# A helical minibinder on the DUF4430 domain of a Bdellovibrionota protein

## The surface being covered

The binder covered a face of the target built from β-strands rich in aromatic side chains, bordered by loops. Greasy residues made up much of this face, and two acidic residues stood near its edge. The target was a DUF4430 domain-containing protein from Bdellovibrionota, and the binder was a three-helix minibinder of 93 residues. Everything below, structures and outcomes alike, was computed by a structural model; the effects are likely, but none has been tested by experiment.

Target sequence: MKILTLLAAFFFTLNASATLSLVSHDGVHAFNLPLKQSDLGKSVGQLTIEMLELYQVDYQGSELGLNSVLNSPLGLDALVIISDQEMKSFGWCYSYNGVIPELYPNEVEIKSTTDSILWFWGYAHYLNGEWISQCSRD

Starting binder sequence: MPKFNIEEMSPEELREAGKKYIMEVMREELEEMFGENGFLSDEEKDRQVDKLLDKFAEILKKIKGPERIKEPMLEAVERVLTAWEVVMYMYRR

Co-folded model of the target and the binder:
Amino acid sequence: MKILTLLAAFFFTLNASATLSLVSHDGVHAFNLPLKQSDLGKSVGQLTIEMLELYQVDYQGSELGLNSVLNSPLGLDALVIISDQEMKSFGWCYSYNGVIPELYPNEVEIKSTTDSILWFWGYAHYLNGEWISQCSRD
Amino acid sequence: MPKFNIEEMSPEELREAGKKYIMEVMREELEEMFGENGFLSDEEKDRQVDKLLDKFAEILKKIKGPERIKEPMLEAVERVLTAWEVVMYMYRR
């Protein structure tokens, strides 16, 4: 019934906000690591590498950031040239509690087991000589 | 395409061929930057940028001939440098 559907969606949303998550660049795989008390004080970068190692996910990167996860494209292979005036360079971005930090992941500390970290396939957007964004999502 | 008939190519054809050639030349340097060493520190990235700029300078020295050939090739270098800067922006905070 309608009320049960709303309660289920609300309940599901609350549970999803307490994890470190990564969705693969093609959307086919998702990885989730619930945050523990022992994770407090770790950086986002540290915990991210721990999750990828725990789940044996193929990756290239460090606590400073991710170059590739599950053979995602790198560098020029991730560049989309739309025109002489517009380009998108795809790569790995992360959000911390819904905000994309302007910090390397090793500089952001996990402060609560209710924190939410999401790694996503984003892009830097260049348009008409200007940097529109570093981590846009469609 | 190293076997172009440059004498018969339009400026647009020269520019597009130049972009493809220069991007292929730069691909190895870019892969080195992001490949074997994982995610690079800012200091390491700065060293790689210097190497890449030296490589662009060498390409510029090799562009010779009348303005009909030089101008579209110089435009190709400029476009590839811009593309490189867009790629770099993805990996800096």
């Amino acid at each position: 019934m309608k009320i049960l559907t709303l309660l289920a969606a609300f309940f599901f949303t609350l549970n999803a906000s307490a994890t470190l998550s990564l969705v693969s660049h093609d959307g086919v795989h998702a990885f989730n690591l619930p945050l523990k008390q022992s994770d407090l004080g770790k950086s986002v970068g540290q915990l991210t590498i721990e999750m990828l190692e725990l789940y044996q996910v193929d990756y290239q990167g460090s606590e400073l950031g991710l170059n590739s996860v599950l053979n995602s494209p790198l560098g020029l292979d991730a560049l989309v040239i739309i025109s002489d005036q517009e380009m998108k360079s795809f790569g790995w971005c992360y959000s911390y509690n819904g905000v994309i930090p302007e910090l390397y992941p090793n500089e952001v500390e996990i402060k609560s087991t209710t924190d939410s970290i999401l790694w996503f396939w984003g892009y830097a957007h260049y348009l008409n000589g200007e940097w529109i964004s570093q981590c846009s999502r469609d | 395409m190293p076997k172009f008939n440059i004498e018969e190519m339009s400026p647009e054809e020269l520019r597009e061929a130049g972009k493809k050639y220069i991007m292929e030349v730069m691909r190895e340097e870019l892969e080195e930057m992001f490949g074997e060493n994982g995610f690079l520190s800012d200091e390491e990235k700065d060293r790689q940028v210097d190497k890449l700029l030296d490589k662009f300078a060498e390409i510029l020295k090799k562009i010779k001939g009348p303005e009909r050939i030089k101008e579209p090739m110089l435009e190709a270098v400029e476009r590839v440098l811009t593309a490189w800067e867009v790629v770099m922006y993805m990996y800096r905070r």

In the starting model, binder helix 3 lay over the strands. Its V86, V87 and M90 met target residues including L79, M87, F90 and Y126, while Y89 sat against target W131. Helix 1 and the loop after it reached target N67, L74–L76 and Y104. Binder R15, K19 and R79 formed salt bridges with target D84, and binder R27 formed one with target D77. Each trial below was compared with the baseline, meaning the best design so far.

## Helix 1 and the loop after it

Trial 1 was F34→T, near the end of helix 1. With this replacement applied, binding to the target was presumably much reduced, and the baseline stayed. F34 had made a backbone hydrogen bond to target N67. T34 lost it and kept only faint contact with target N67 and L74. Nearby, the binder's G35 and D42 also lost hydrogen bonds, to target Q60 and Y104. A likely reason is that threonine, small and polar, offered far less hydrophobic surface than phenylalanine.

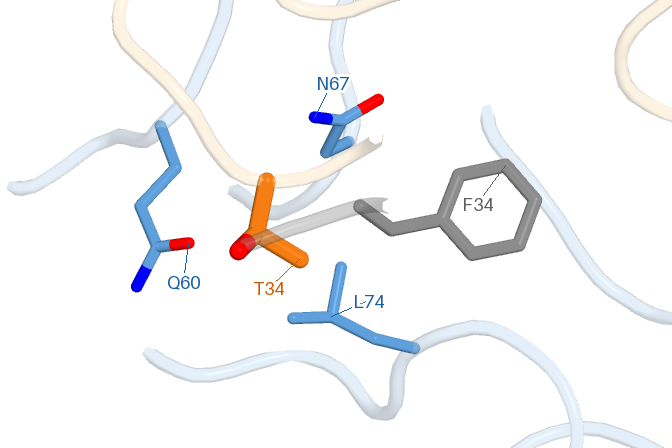
Close-up of F34→T, with the old side chain in gray, the new one in orange, and target residues Q60, N67 and L74 in blue. Throughout, dashed lines are the polar contacts of just the one model drawn; the text counts only contacts that most of the models share.

Trial 2 paired F39→L, in the loop, with V87→A, on helix 3. Model output for the pair: strongly impaired binding to the target, so the baseline stayed. F39 had lain against target G61, L64, G65, L66 and Y104; L39 kept only L64. A87 still met target G75 and L79, but the whole binder shifted, and R27 lost its salt bridge with target D77. Both new side chains were smaller, which probably cost hydrophobic contact, though the pair cannot be separated.

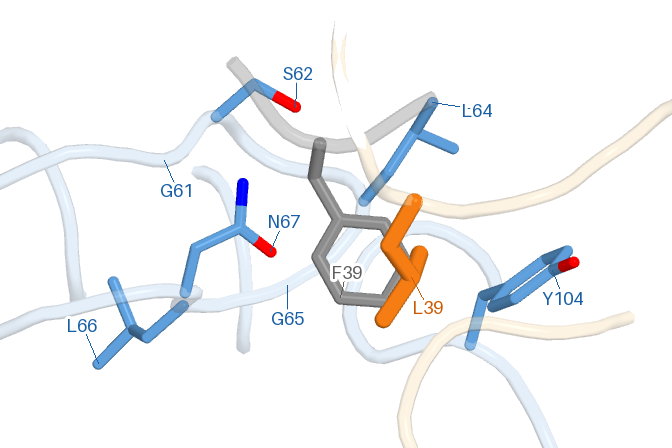
Close-up of F39→L, with target residues including G61, L64, L66, N67 and Y104.

## Helix 2 and the D84 side

Trial 3 paired F56→M, on helix 2, with R79→N, on helix 3. Looking at the pair, the predicted binding verdict was favorable, and both replacements entered the baseline. Position 56 had no steady target contact before or after. R79 had held target D84 through a salt bridge and a hydrogen bond to its backbone, whereas N79 only grazed D84 and M87. Elsewhere, V87 gained contact with target L76, and the side chain of Y91 gained a hydrogen bond to the backbone of G75. The local contacts alone do not explain a gain that came with a lost salt bridge.

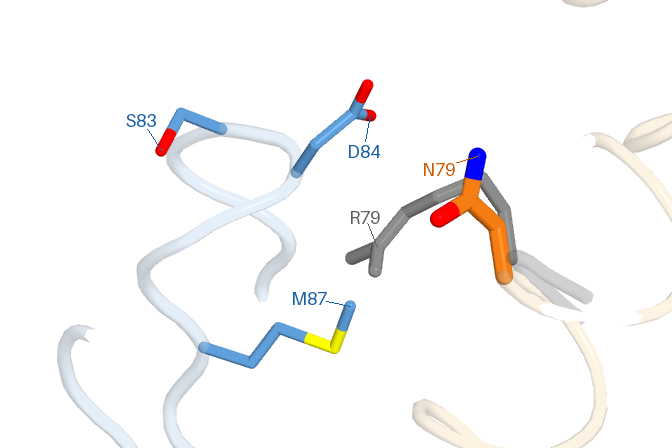
Close-up of R79→N, with target residues S83, D84 and M87.

Trial 4 paired L52→A, on helix 2, with K70→Q, on helix 3. As a result of the two replacements, affinity was predicted to increase, and both were carried forward. A52 came only lightly near target L76, and position 70 stayed clear of the target. The larger changes were elsewhere: binder R47 formed a salt bridge with target D77, while K19 lost its own with D84. The new charge pairing may have helped, but neither replacement was tested alone.

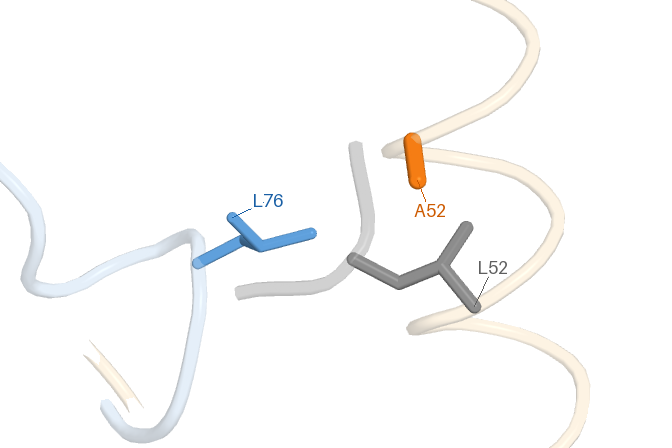
Close-up of L52→A, the old binder laid onto the new pose, with target residue L76.

Trial 5 was P11→A, on helix 1. Next to the baseline, the P11→A variant was predicted to bind the target about equally well, and the baseline was kept. Neither side chain had a steady contact with the target, which fits the lack of effect.

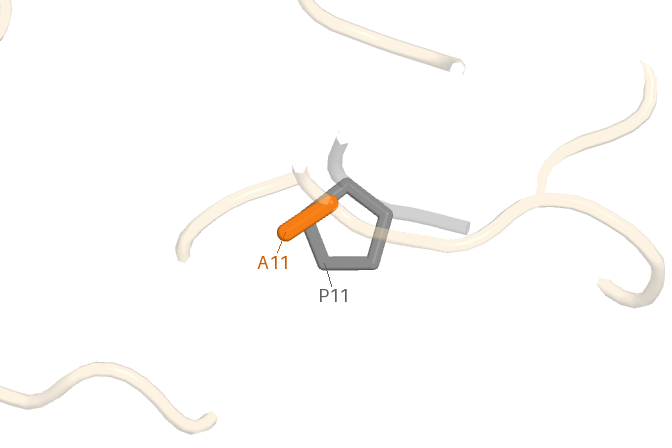
Close-up of P11→A, with no target residue close enough to be drawn.

Trial 6 paired K64→F, on helix 2, with N79→D, on helix 3. With both in place, the overall complex seemed much more loosely bound in the model, and the baseline stayed. Neither position had a steady target contact before or after. The visible losses were at a distance: R47 gave up its salt bridge with target D77, and Q48 its contact with G75. Losing that opposite-charge pair may account for part of the drop; which replacement caused it stayed open.

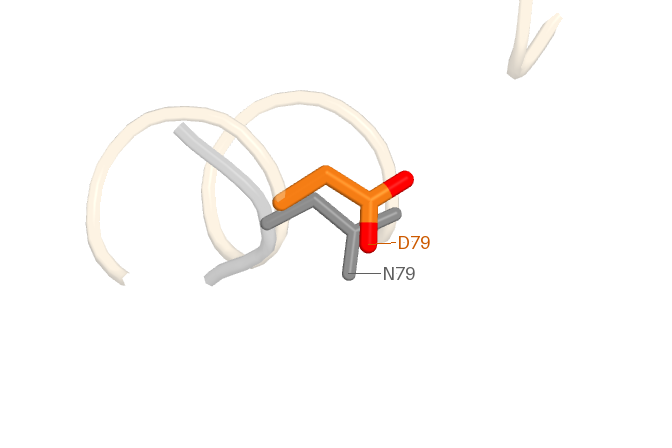
Close-up of N79→D, with no target residue close enough to be drawn.

## Helix 3 over the strands

Trial 7 was M90→L. With this replacement applied, binding to the target was presumably maintained, and the baseline stayed as it was. M90 had touched target S89, F90, G91, Y123 and A124; L90 kept G91 and Y123. Binder R93 lost its contacts with target Q134, while M33 gained one with Y104. Both side chains are hydrophobic and similar in size, which probably explains the tolerance.

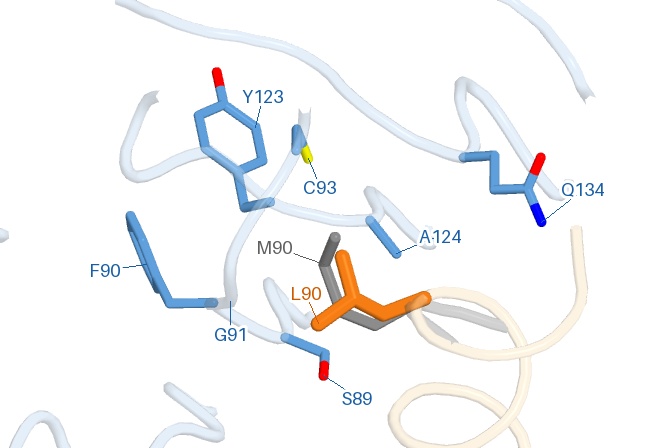
Close-up of M90→L, with target residues including S89, F90, G91, Y123 and A124.

Trial 8 paired V87→W with Y91→F. Model output for the pair: strongly impaired binding to the target, and the baseline was retained. V87 had filled a spot beside target G75, L76 and L79. The much larger W87 met N67, L74 and G75 instead, and the binder shifted. Y91 had used its side chain to hydrogen-bond the backbone of target G75; F91 turned up against F90, G91, W92, C93 and Y123. Phenylalanine has no hydroxyl to make that bond, and the bulk of tryptophan may also have hurt; the two effects cannot be told apart.

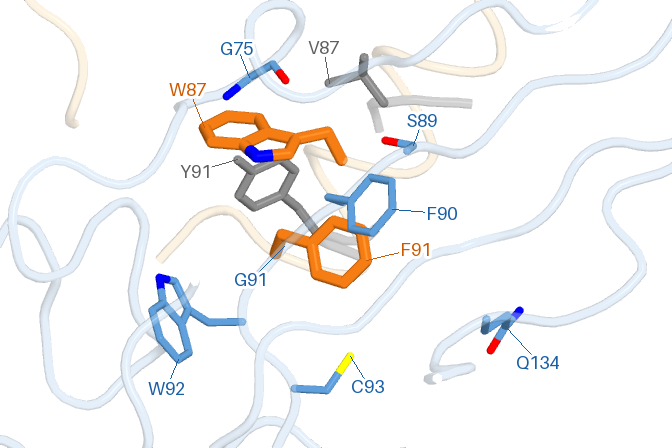
Close-up of V87→W and Y91→F, with target residues including G75, F90, G91, W92 and C93.

## The end of helix 2 and position 39

Trial 9 was K64→Y, at the end of helix 2. Looking at K64→Y, the predicted binding verdict was favorable, and the replacement joined the baseline. Neither K64 nor Y64 had a steady target contact. In the new model, binder M26 and Q48 reached target L76, and F39 reached L74, while E44 was no longer close to the like-charged D77. These shifts came with the gain, but nothing at position 64 itself explains it.

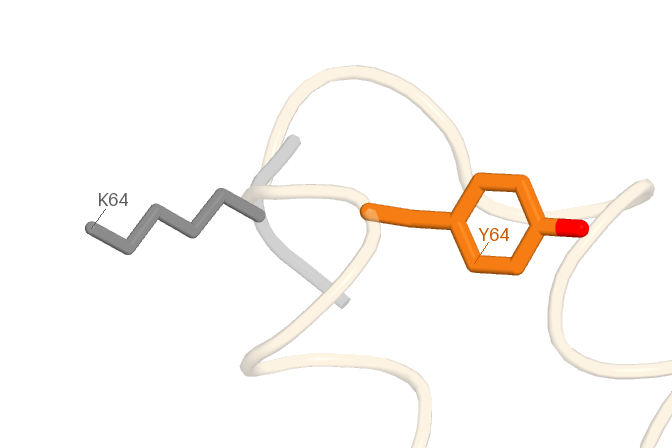
Close-up of K64→Y, the old binder laid onto the new pose, with no target residue close enough to be drawn.

Trial 10 was F39→I. As a result of this replacement, affinity was predicted to hold, and the baseline did not change. F39 now lay against target Q60, N67 and L74; I39 kept only Q60, and binder W84 lost contact with G75. Isoleucine is still hydrophobic, which may be why the thinner contact was tolerated.

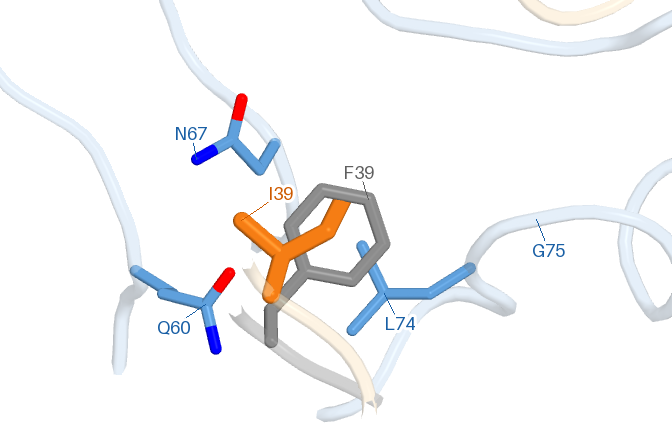
Close-up of F39→I, with target residues Q60, N67, L74 and G75.

Trial 11 paired F39→W with Y89→I, the latter on helix 3. Next to the baseline, this variant was predicted to bind the target worse, and the baseline stayed. W39 kept Q60 and L74 but lost N67. I89 still touched target W131 and Q134, but the backbone hydrogen bond from position 89 to Q134 was gone. Losing an aromatic ring beside W131 may have contributed, although the wider W39 could also be responsible.

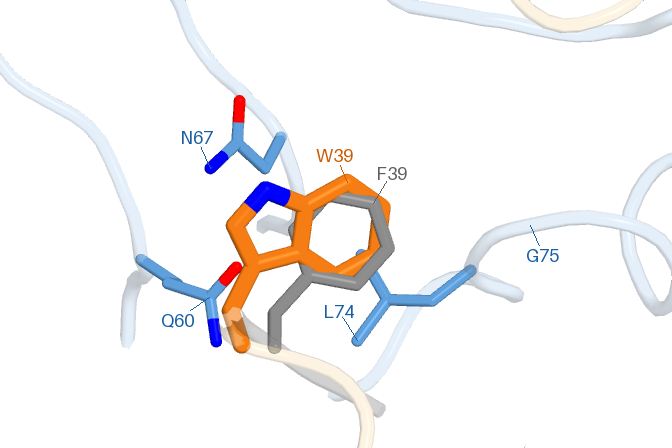
Close-up of F39→W, with target residues Q60, N67, L74 and G75.

## Helix 3 and position 79

Trial 12 paired V87→T with R92→N, just past the helix. With both replacements, the overall complex seemed much more loosely bound in the model, and the baseline stayed. V87 had touched target G75, L76 and L79; T87 kept only G75. The backbone hydrogen bond from position 92 moved from target Q134 to Y104. Threonine is close to valine in size but carries a polar hydroxyl, probably a poor match for the two leucines. The part played by N92 is unknown.

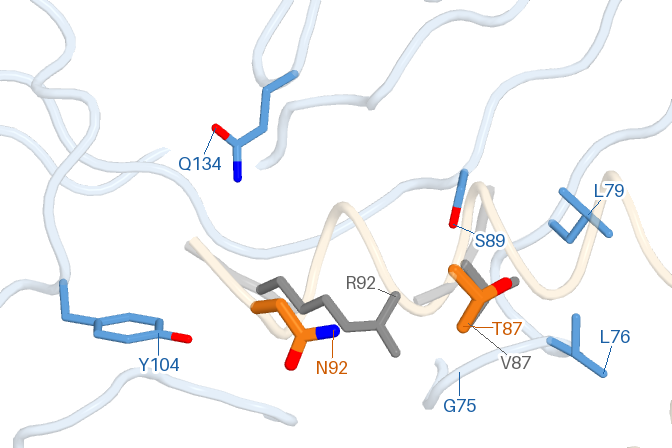
Close-up of V87→T and R92→N, with target residues including G75, L76, L79, Y104 and Q134.

Trial 13 was N79→R. With this replacement applied, binding to the target was presumably much reduced, and N79 stayed in the baseline. R79 did regain a salt bridge with target D84. At the same time, M26 lost target L76, F39 lost Q60 and L74, and E44 again came close to D77. The lost hydrophobic contacts may have outweighed the one regained charge pair.

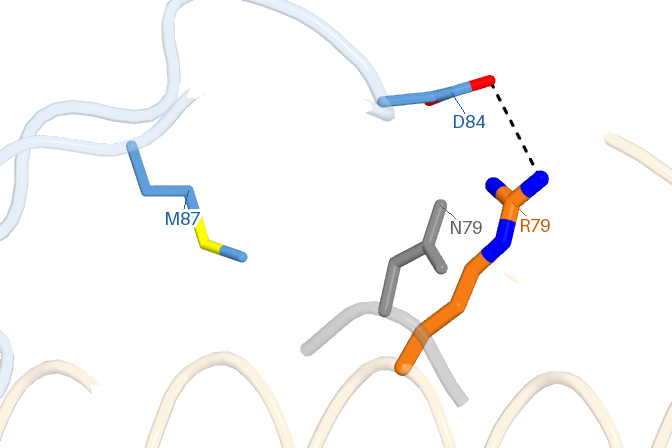
Close-up of N79→R, with target residues D84 and M87.

Trial 14 paired F39→L with N79→R. Model output for the pair: strongly impaired binding to the target, so the baseline stood. R79 again paired with D84. L39 made a backbone hydrogen bond to target Q60, but its side chain no longer lay against N67 or L74. Since N79→R alone had already done severe predicted harm, the result says little about L39.

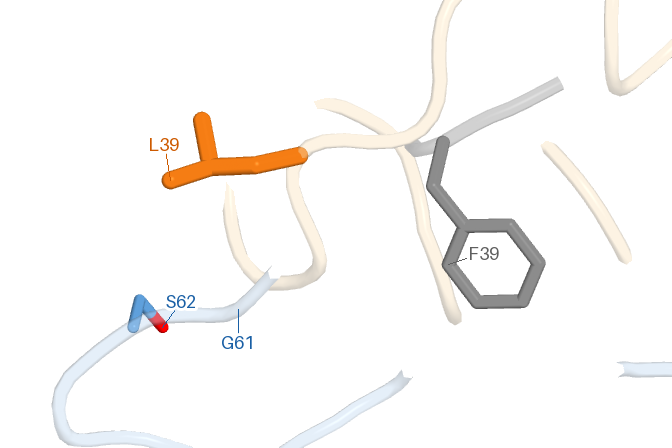
Close-up of F39→L, the old binder laid onto the new pose, with target residues G61 and S62.

Trial 15 paired F39→I with E85→L, on helix 3. Looking at the pair, the predicted binding verdict was strongly unfavorable, and the baseline remained. The model could not place this variant reliably, so there are no new contacts to read. E85 had only brushed target W131. As F39→I alone had been neutral, suspicion falls on E85→L, perhaps because it swapped a charge for a greasy side chain.

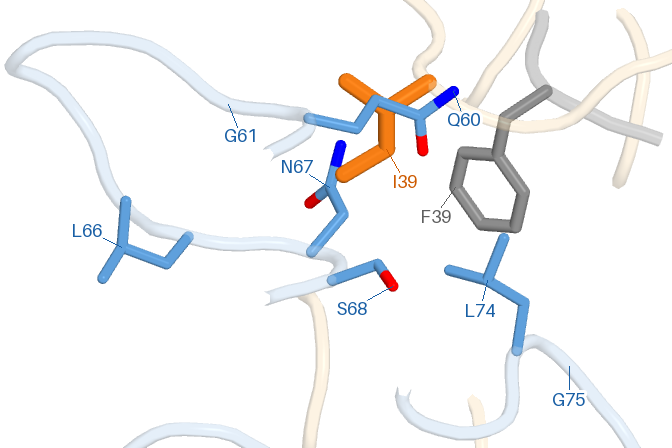
Close-up of F39→I, the variant laid onto the earlier design's pose, with target residues including Q60, N67, L74 and G75.

Trial 16 paired W84→I with Y89→F. As a result of the two replacements, affinity was predicted to decrease, and the baseline was unchanged. W84 had covered target G75 and L76; I84 kept only L76. F89 retained every contact of Y89, including the backbone hydrogen bond to Q134. The smaller, non-aromatic I84 is therefore the likelier cause, though the loss of the tyrosine hydroxyl was not ruled out.

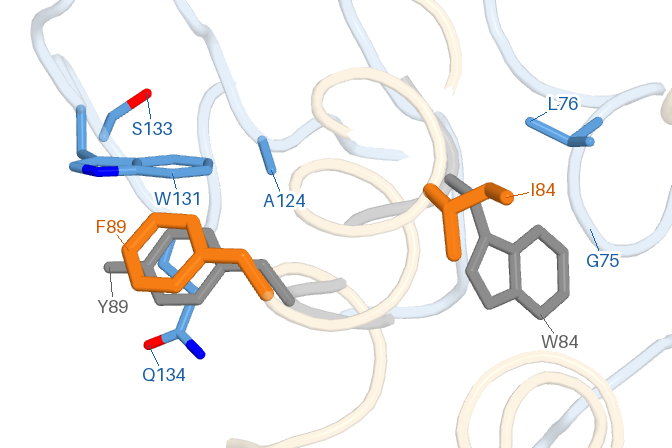
Close-up of W84→I and Y89→F, with target residues including G75, L76, W131 and Q134.

## The best design

The last baseline was the best design overall, predicted to bind far better than the start. It carried F56→M, R79→N, L52→A, K70→Q and K64→Y.

Final binder sequence: MPKFNIEEMSPEELREAGKKYIMEVMREELEEMFGENGFLSDEEKDRQVDKALDKMAEILKKIYGPERIQEPMLEAVENVLTAWEVVMYMYRR

In its model, Q48 and R47 engaged target D77, W84 and V87 covered the G75–L76 loop, and V86, Y89 and M90 lined the aromatic strands.

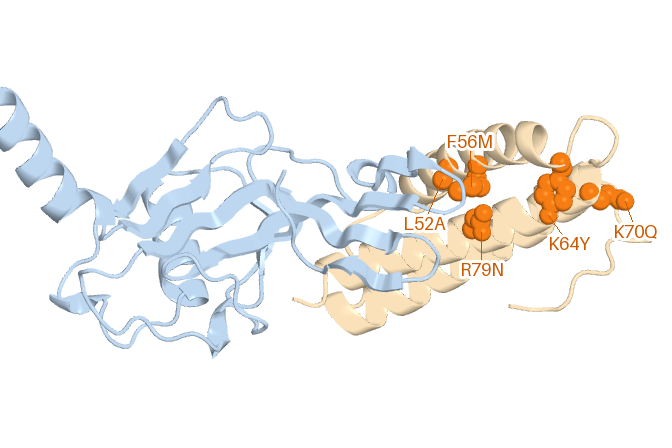
The whole final complex, with the target in pale blue, the binder in pale orange, and the side chains that differ from the start as orange spheres.

## What this target wants from a binder

The predictions favor a hydrophobic helix 3 over the strands. Position 87 appeared to want valine: alanine, tryptophan and threonine all came with large losses, though always alongside another replacement. Position 90 accepted methionine or leucine. Tyrosine at 89 and tryptophan at 84 look worth keeping, with less certainty, since their replacements were also paired.

On helix 1, phenylalanine at 34 mattered on its own, and a small polar side chain there is best avoided. In the loop, position 39 tolerated phenylalanine or isoleucine; leucine and tryptophan were never tested alone.

Near target D84, the predictions favor asparagine at 79 over arginine, despite the salt bridge arginine can form. Aspartate there also fared badly, but only in a pair. A visible charge pair is thus no guarantee of a better prediction. Finally, tyrosine at 64 helped without touching the target, a reminder that positions outside the interface can matter too.